A leucine on a helix, with acidic residues on one side and a hydrophobic patch on the other, marks this site on an exonuclease from a Thermoprotei archaeon. The binder is a miniprotein of 75 residues. All structures here, and all verdicts on whether a mutation helps, harms or preserves binding, are computed rather than measured.

The target: MALEKLTVVLHNAHGVEIVKQMARLVYGFGLSLFVLSKPTSAAAQTGVPEVHRLAFKLGKGLLVVPDVNDALELIKPSEALFFVEKSRGELFSEEEVVSKLREGGVVAFFFSGSEPGFSSKELEVGKPVHLGTPGEIGCIGSAAIALHRTVKRLSEEV

The starting binder: MSVPFEIFRIYKEAKSADDLLKRLKETFGDRVKELEDRSKYEGKAFEIKYKGHRIVLAYDDEKESALYLVEPLKR

In silico complex, binder last:
């Protein structure tokens, strides 16, 4: 199923709750794989073990990698979308994402788990996009919108 | 090849832990081994080494569940 080639990467999270909330969101939308890039502090010490247990219970996958480039090396996505504020990215197109998924490509959505968000250097390795929201809504809300629009569009006829 | 998605595809096709090992070896060759210490995992556990990463996969024939974790090998 095309949805099984979509994954979410949460980068640079520091807290437990954001990691747990993202994992529940990702697995709840039916994705098989959740990726944590460069978790630190309580996210690494407490969040990772808790999500590991959740993934095991649900028969889902969890990857923990040192940084964005390690995620890209293992996932090898056809498209790597980095969700950023409006001034730094193009408008997100679920149509383009679904097209890639239907072709059998792998798509990865990257979200920053902390402030400040992605550096300019980090954005060089992917495609910066934004959701067109009036203001900042945080990574959980952004992931929910991106996933919902993608899943909804994927269920529709071409 | 997307390593995590390929492992998940192999996992979904496997009919048993022994079948899973066979299929993993077909893709990853000698980079795959069964872990003898099963105290940390339910069922059987396998390790795959790929480009400086260590991927661990657990499989339980009775539950047909699988889980994997990439432990970073710092570069």

That leucine is the target's Leu74. The binder's first helix lies against it and the neighbouring Ile75 and Leu33, while the binder's fourth strand runs along the target strand from Leu62 to Val65. Each design is made from, and compared with, the template, meaning the best design so far.

What does Tyr50→Asp do in the binder's second strand, where the tyrosine only grazes the target's Leu74 and Lys76? It is predicted to impair binding severely, and no reliable pose emerges. So slight a contact hardly explains the loss. The ring may instead support the binder's own fold, which a short, charged side chain would do poorly.

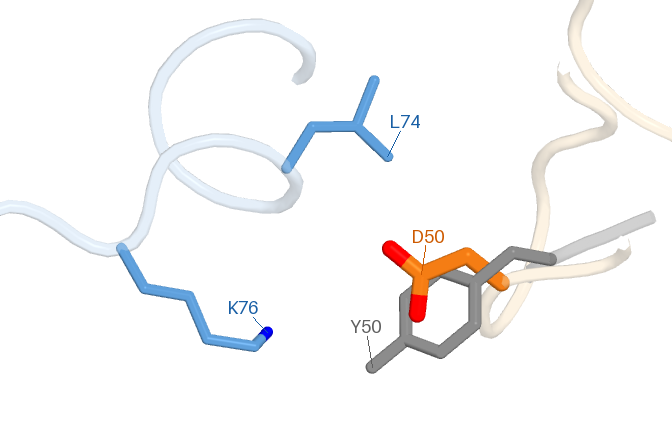
Tyr50→Asp near target Leu74 and Lys76, with the old side chain gray, the new one orange and target residues blue. Here and below, any dashes link polar atoms that lie close in one sampled model; a bond that most other predictions lack is treated as absent in the text.

How does Leu67→Met fare in the fourth strand, where the leucine rests against the target's His52? Predicted binding is about the same, and the template keeps leucine. Methionine also rests on His52, so one hydrophobic side chain of this size can apparently stand in for another.

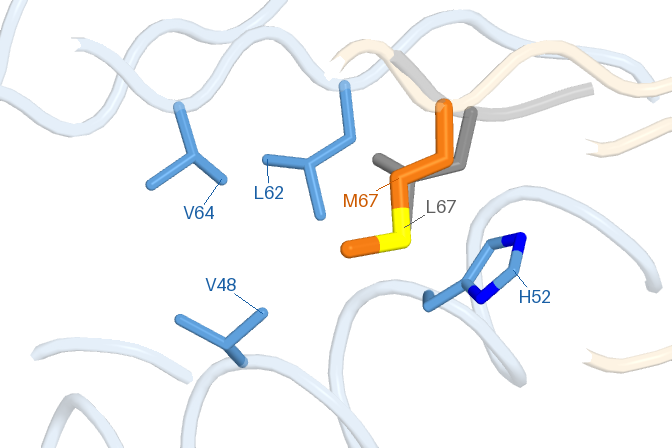
Leu67→Met with target Val48, His52, Leu62 and Val64, the old binder overlaid on the new pose.

What comes of Gly52→Lys, in a binder loop where the glycine has no lasting contact with the target? The mutation is predicted to improve binding, and this design becomes the template. The lysine forms a salt bridge with the target's Glu73, and the binder's Ala66 gains a backbone hydrogen bond with target Leu62. Bringing a positive charge to the acidic side of the target helix is the likely benefit.

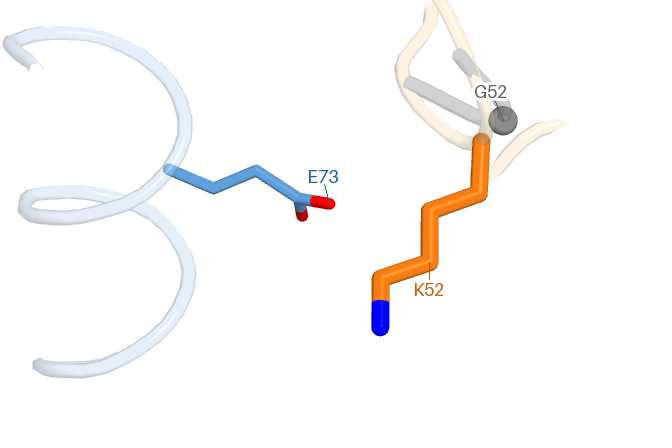
Gly52→Lys with target Glu73, the old binder overlaid on the new pose.

Ile55, in the binder's third strand, just brushes the target's Leu74, so what follows from Ile55→Tyr? A large impairment of binding is predicted, and the design finds no dependable pose. The bulky ring may disturb the binder's own packing, though there are no contacts to confirm this.

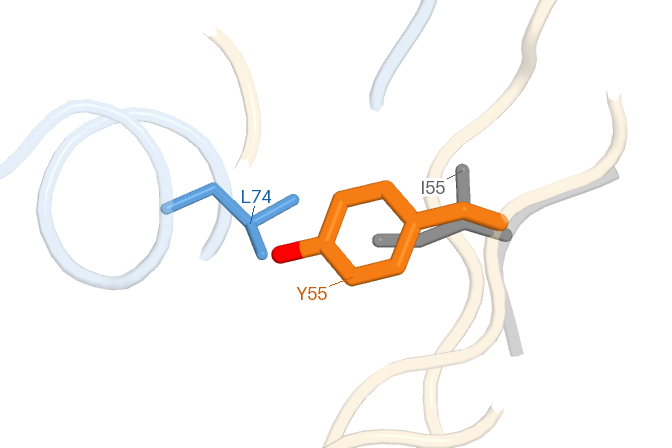
Ile55→Tyr with target Leu74, the variant overlaid on the earlier design's pose.

What about Phe5→Trp in the first helix, where the phenylalanine nestles among the target's Glu4, Lys5, Thr7, Leu33 and Val106? This is predicted to impair binding greatly. Tryptophan makes a hydrogen bond to Thr7 but loses Val106, and despite some new packing elsewhere, the backbone bonds from binder Ala66 and Tyr68 to target Leu62 and Val64, respectively, disappear. The larger ring probably fits the pocket less well and loosens the strand pairing.

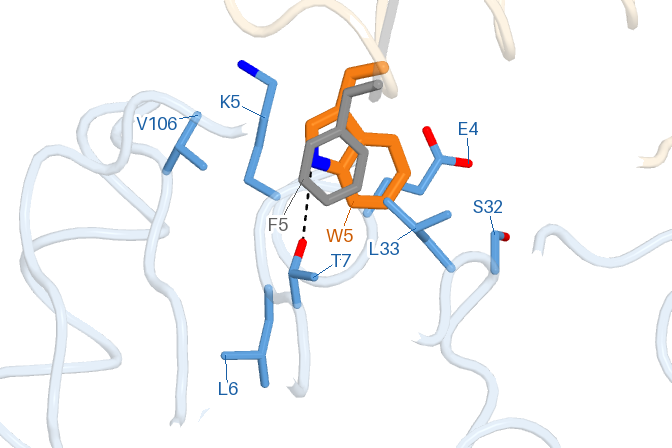
Phe5→Trp among target Glu4, Lys5, Leu6, Thr7, Ser32, Leu33 and Val106.

What happens with Lys63→Phe, in a binder loop where the lysine lies against the target's Phe56? Binding is predicted to be essentially unchanged, so the lysine stays. Two aromatic rings could in principle stack, but the new one makes no persistent target contact. The lysine's contact seems to count for little.

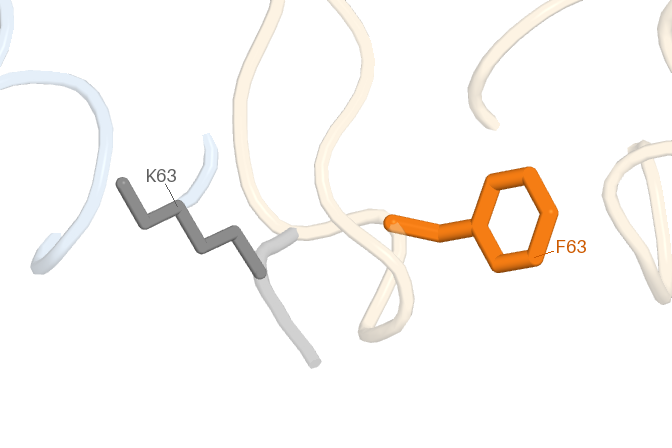
Lys63→Phe, the old binder overlaid on the new pose, with no target residue close enough to draw.

The binder's Leu67 touches target His52 and Leu62 in this template, so how does Leu67→Ser compare? It is predicted to impair binding. Serine forms a hydrogen bond with His52 and meets the target's Phe56, but it no longer reaches Leu62, which also loses its backbone bond with binder Ala66. A small polar group appears to be a poor exchange for hydrophobic cover beside the paired strands.

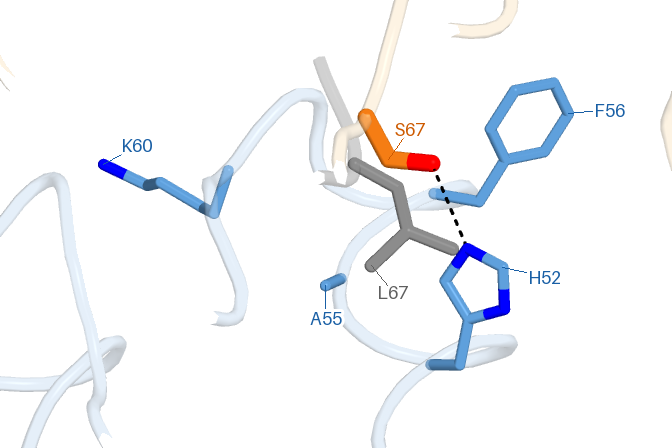
Leu67→Ser with target His52, Ala55, Phe56 and Lys60, the old binder overlaid on the new pose.

What is the effect of Tyr68→Gln in the fourth strand, where the tyrosine makes backbone hydrogen bonds with the target's Leu62 and Val64 and leans on Leu63? Binding is predicted to improve, and the glutamine joins the template. It makes the same contacts, so they do not explain the gain. Perhaps a slimmer, flexible side chain is easier to accommodate here.

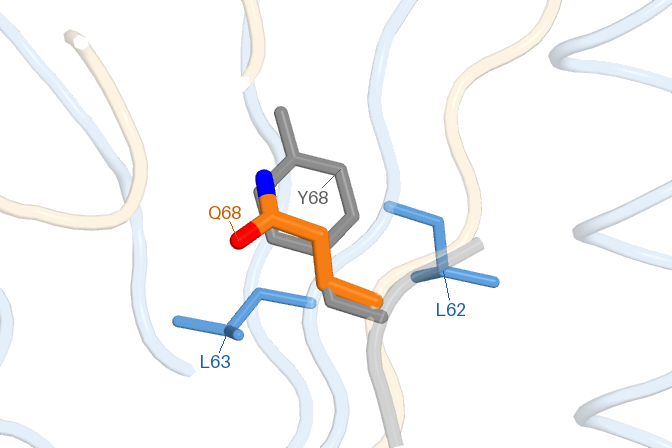
Tyr68→Gln beside target Leu62 and Leu63.

What do Phe8→Gln and Tyr11→Met do together in the first helix? Phe8 lies against the target's Ser32, Lys60 and Gly61, while Tyr11 has no stable target contact. The pair is predicted to improve binding, and both mutations are carried forward. Gln8 hydrogen-bonds to target Ser32 and touches Leu33, Met11 stays out of steady contact, and binder Lys12 loses a hydrogen bond to the backbone of target Gly59. A polar partner for Ser32 is a plausible benefit, but the credit cannot be given to either mutation alone.

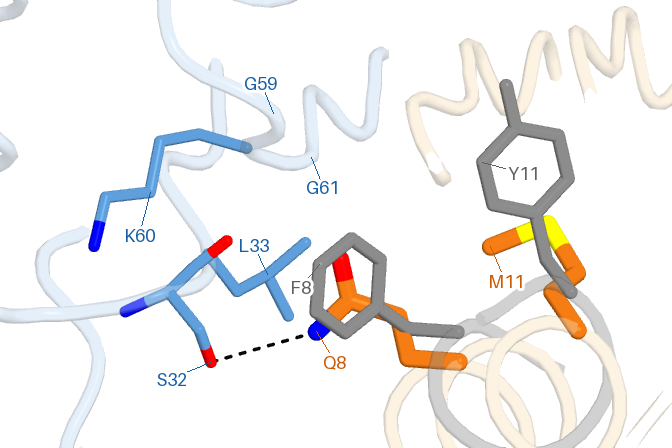
Phe8→Gln and Tyr11→Met with target Ser32, Leu33, Gly59, Lys60 and Gly61.

How does the binder respond to Pro4→Ala, early in the first helix, where the proline sits on the target's Leu63, Leu74 and Ile75? The mutation is predicted to impair binding. Alanine keeps Leu74 and Ile75 and adds a backbone hydrogen bond with Leu74, but it loses Leu63, and binder Gln8 loses its bond to target Ser32. The proline ring probably fills this hydrophobic patch more completely than a methyl group.

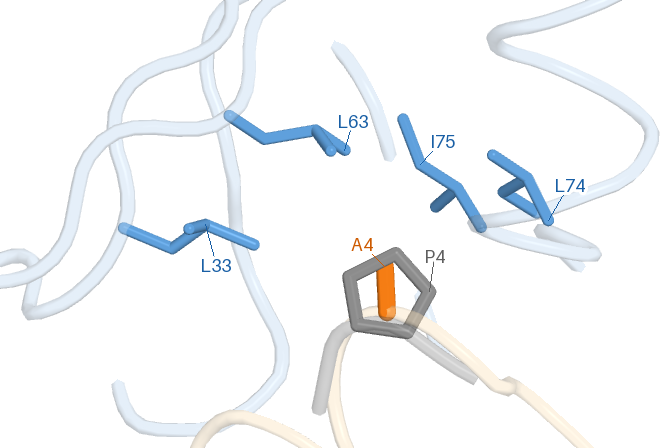
Pro4→Ala with target Leu33, Leu63, Leu74 and Ile75.

What results from Leu67→Arg, replacing the leucine that contacts the target's His52 and Leu62? Predicted binding is badly impaired. Arginine trades both contacts for target Phe56, the pose shifts, and hydrogen bonds to target Ser32 and Asp70 are lost. Taken with methionine and serine, this suggests that the position needs a medium-sized nonpolar side chain.

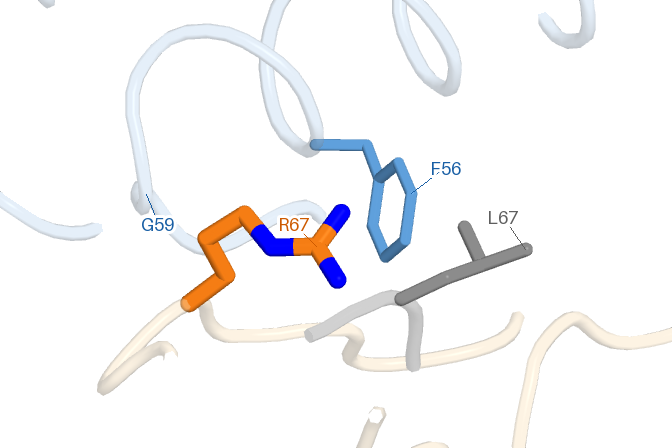
Leu67→Arg with target Phe56 and Gly59, the old binder overlaid on the new pose.

The binder's Gln68 pairs its backbone with target Leu62 and Val64 and touches Leu63, so what does Gln68→Ala bring? It is predicted to impair binding sharply. Alanine retains only the bond with Leu62, and binder Gln8 lets go of target Ser32. Although strand pairing uses backbone atoms, a longer side chain seems to help hold them in place.

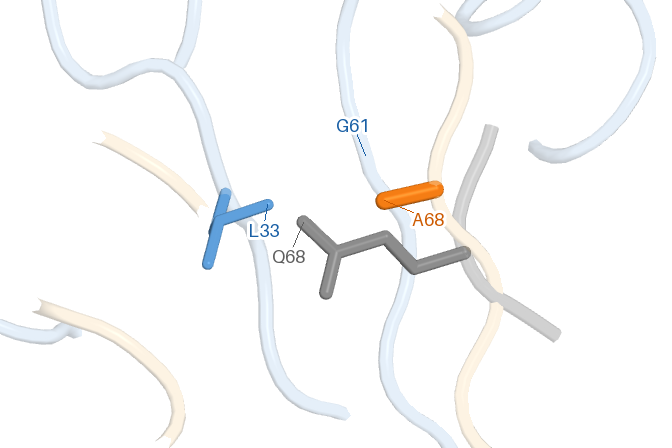
Gln68→Ala with target Leu33 and Gly61, the old binder overlaid on the new pose.

What about Gln8→Lys, where the glutamine hydrogen-bonds to the target's Ser32 and rests on Leu33? The prediction is a large impairment of binding. Lysine touches Ser32 without bonding to it and loses Leu33. Across the interface, binder Lys52 and His53 exchange their acidic partners. Besides the missing hydrogen bond, a positive charge near the target's Lys60 may be to blame.

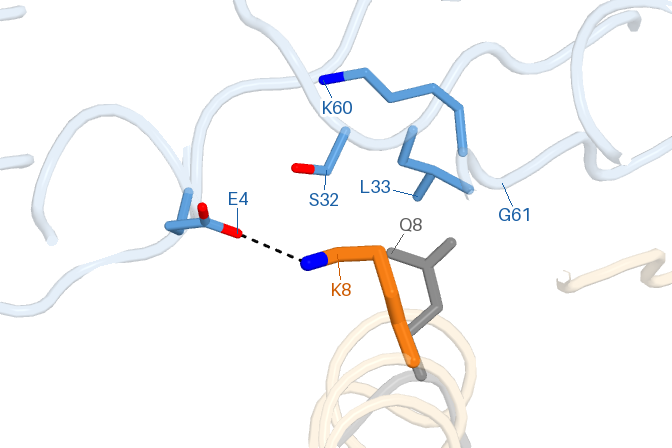
Gln8→Lys with target Glu4, Ser32, Leu33, Lys60 and Gly61.

How does Gln68→Arg turn out, given the glutamine's contacts with target Leu62, Leu63 and Val64? Binding is predicted to be heavily impaired. Arginine only skims the target's Leu33, Gly61 and Leu62, and the backbone bonds of both this position and binder Ala66 vanish. Since tyrosine and glutamine both support the pairing, the likely trouble is fitting a long, charged side chain against a largely nonpolar surface.

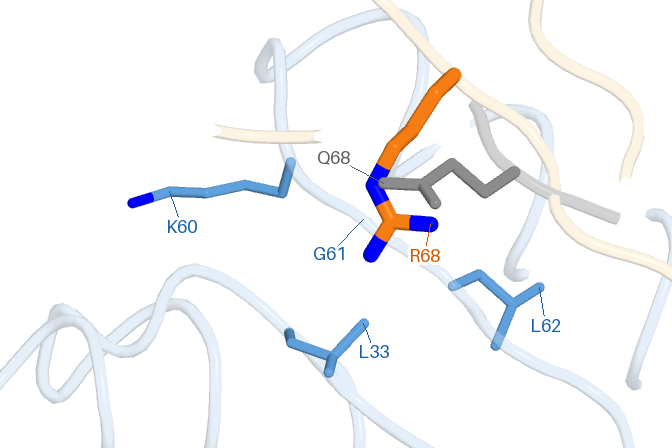
Gln68→Arg with target Leu33, Lys60, Gly61 and Leu62, the old binder overlaid on the new pose.

What follows when Gln8→Tyr replaces the binder's partner for target Ser32 and Leu33? This is predicted to impair binding. Tyrosine lies against target Ser32, Lys60 and Gly61, as the original phenylalanine does, and hydrogen-bonds to the backbone of Gly59. These contacts apparently do not make up for glutamine's bond to Ser32 and its packing against Leu33.

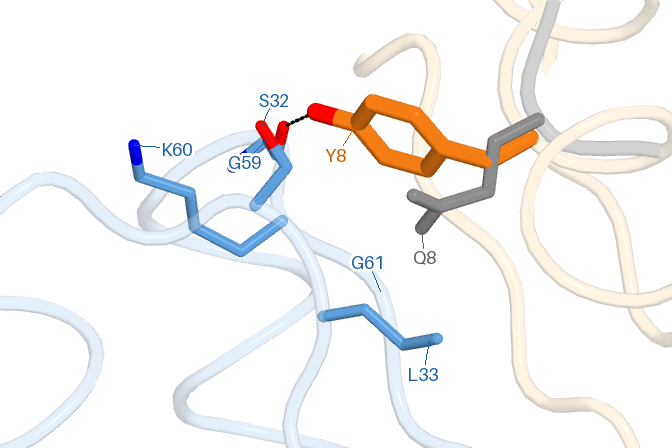
Gln8→Tyr with target Ser32, Leu33, Gly59, Lys60 and Gly61.

How do His53→Tyr and Leu57→Val fare together in the third strand? His53 hydrogen-bonds to the target's Asp70 and lies against it, Glu73 and Leu74, while Leu57 has no regular target contact. The design is predicted to impair binding. Tyr53 bonds to both acids and Val57 remains out of contact, but binder Ser2 loses its packing on target Ile75, and binder Val3 its hold on Leu74. The larger ring may displace the binder's N-terminus, or valine may loosen its fold, and the two effects cannot be separated.

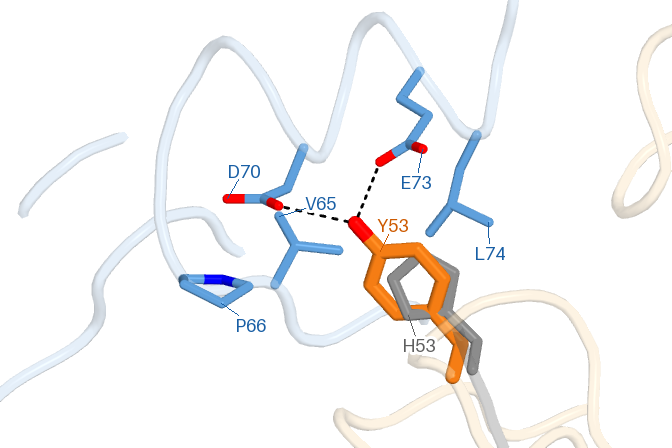
His53→Tyr with target Val65, Pro66, Asp70, Glu73 and Leu74, the old binder overlaid on the new pose.

What does Leu69→Met do in the fourth strand, where the leucine meets the target's Val64? It leaves predicted binding about level, and the template is retained. Methionine meets Val64 too, and binder Ser65 gains a hydrogen bond to the backbone of target Ala55. Either hydrophobic side chain seems adequate.

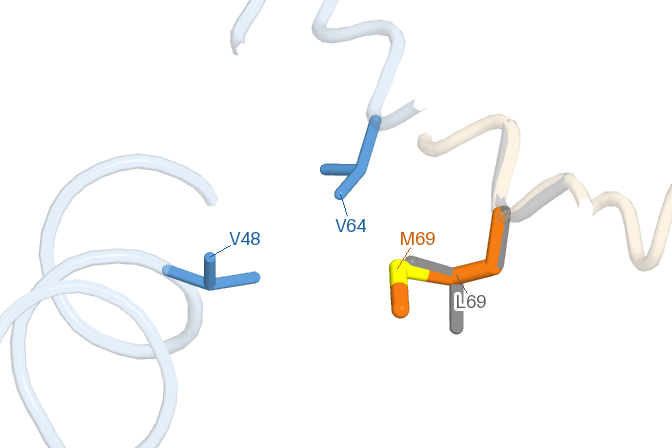
Leu69→Met with target Val48 and Val64.

What comes of Lys52→Asp, where the binder's lysine forms a salt bridge with target Glu73? Reversing the charge is predicted to impair binding. Aspartate, like the original glycine, has no steady target contact, which supports the idea that the lysine helps through charge attraction.

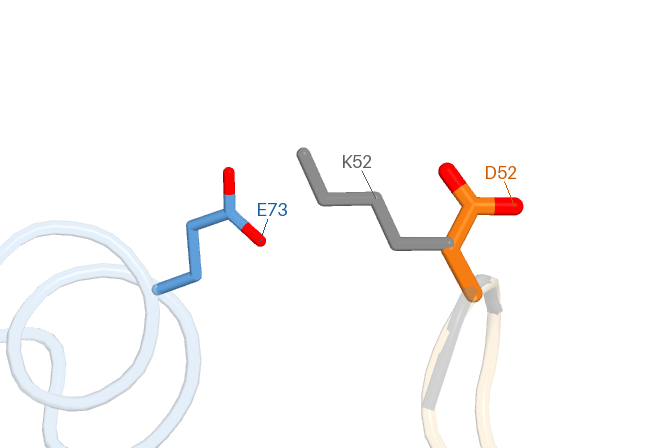
Lys52→Asp near target Glu73.

The best design overall carries Phe8→Gln, Tyr11→Met, Gly52→Lys and Tyr68→Gln. It is predicted to bind far better than the starting binder, and its interface is modelled with confidence.

Its sequence: MSVPFEIQRIMKEAKSADDLLKRLKETFGDRVKELEDRSKYEGKAFEIKYKKHRIVLAYDDEKESALQLVEPLKR

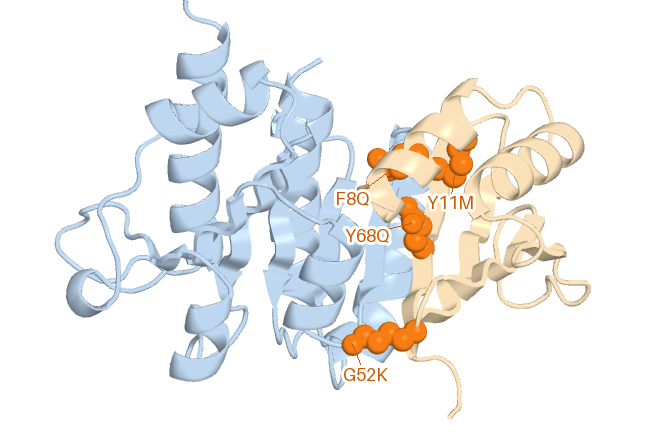
The whole final complex, with the target pale blue, the binder pale orange and the side chains that differ from the start as orange spheres.

Against this target, the predictions favor a binder strand that pairs with the backbone of target Leu62 and Val64, through binder positions 66, 68 and 70. Leucine or methionine suits positions 67 and 69, whereas serine and especially arginine at 67 are best avoided. Position 68 does best with a neutral side chain of moderate length: glutamine outperforms tyrosine, and alanine and arginine fall far behind.

On the binder's first helix, they favor proline at 4 against target Leu63, Leu74 and Ile75, phenylalanine rather than tryptophan at 5, and glutamine rather than tyrosine or lysine at 8, facing target Ser32. Opposite the target's Asp70 and Glu73, they favor a positive charge at binder position 52, alongside histidine at 53, although the histidine is tested only in a double mutation. They also favor keeping the binder's Tyr50 and Ile55, which scarcely meet the target but do not tolerate aspartate and tyrosine, respectively. Throughout, an added hydrogen bond is a poor predicted bargain when it costs hydrophobic fit or strand pairing.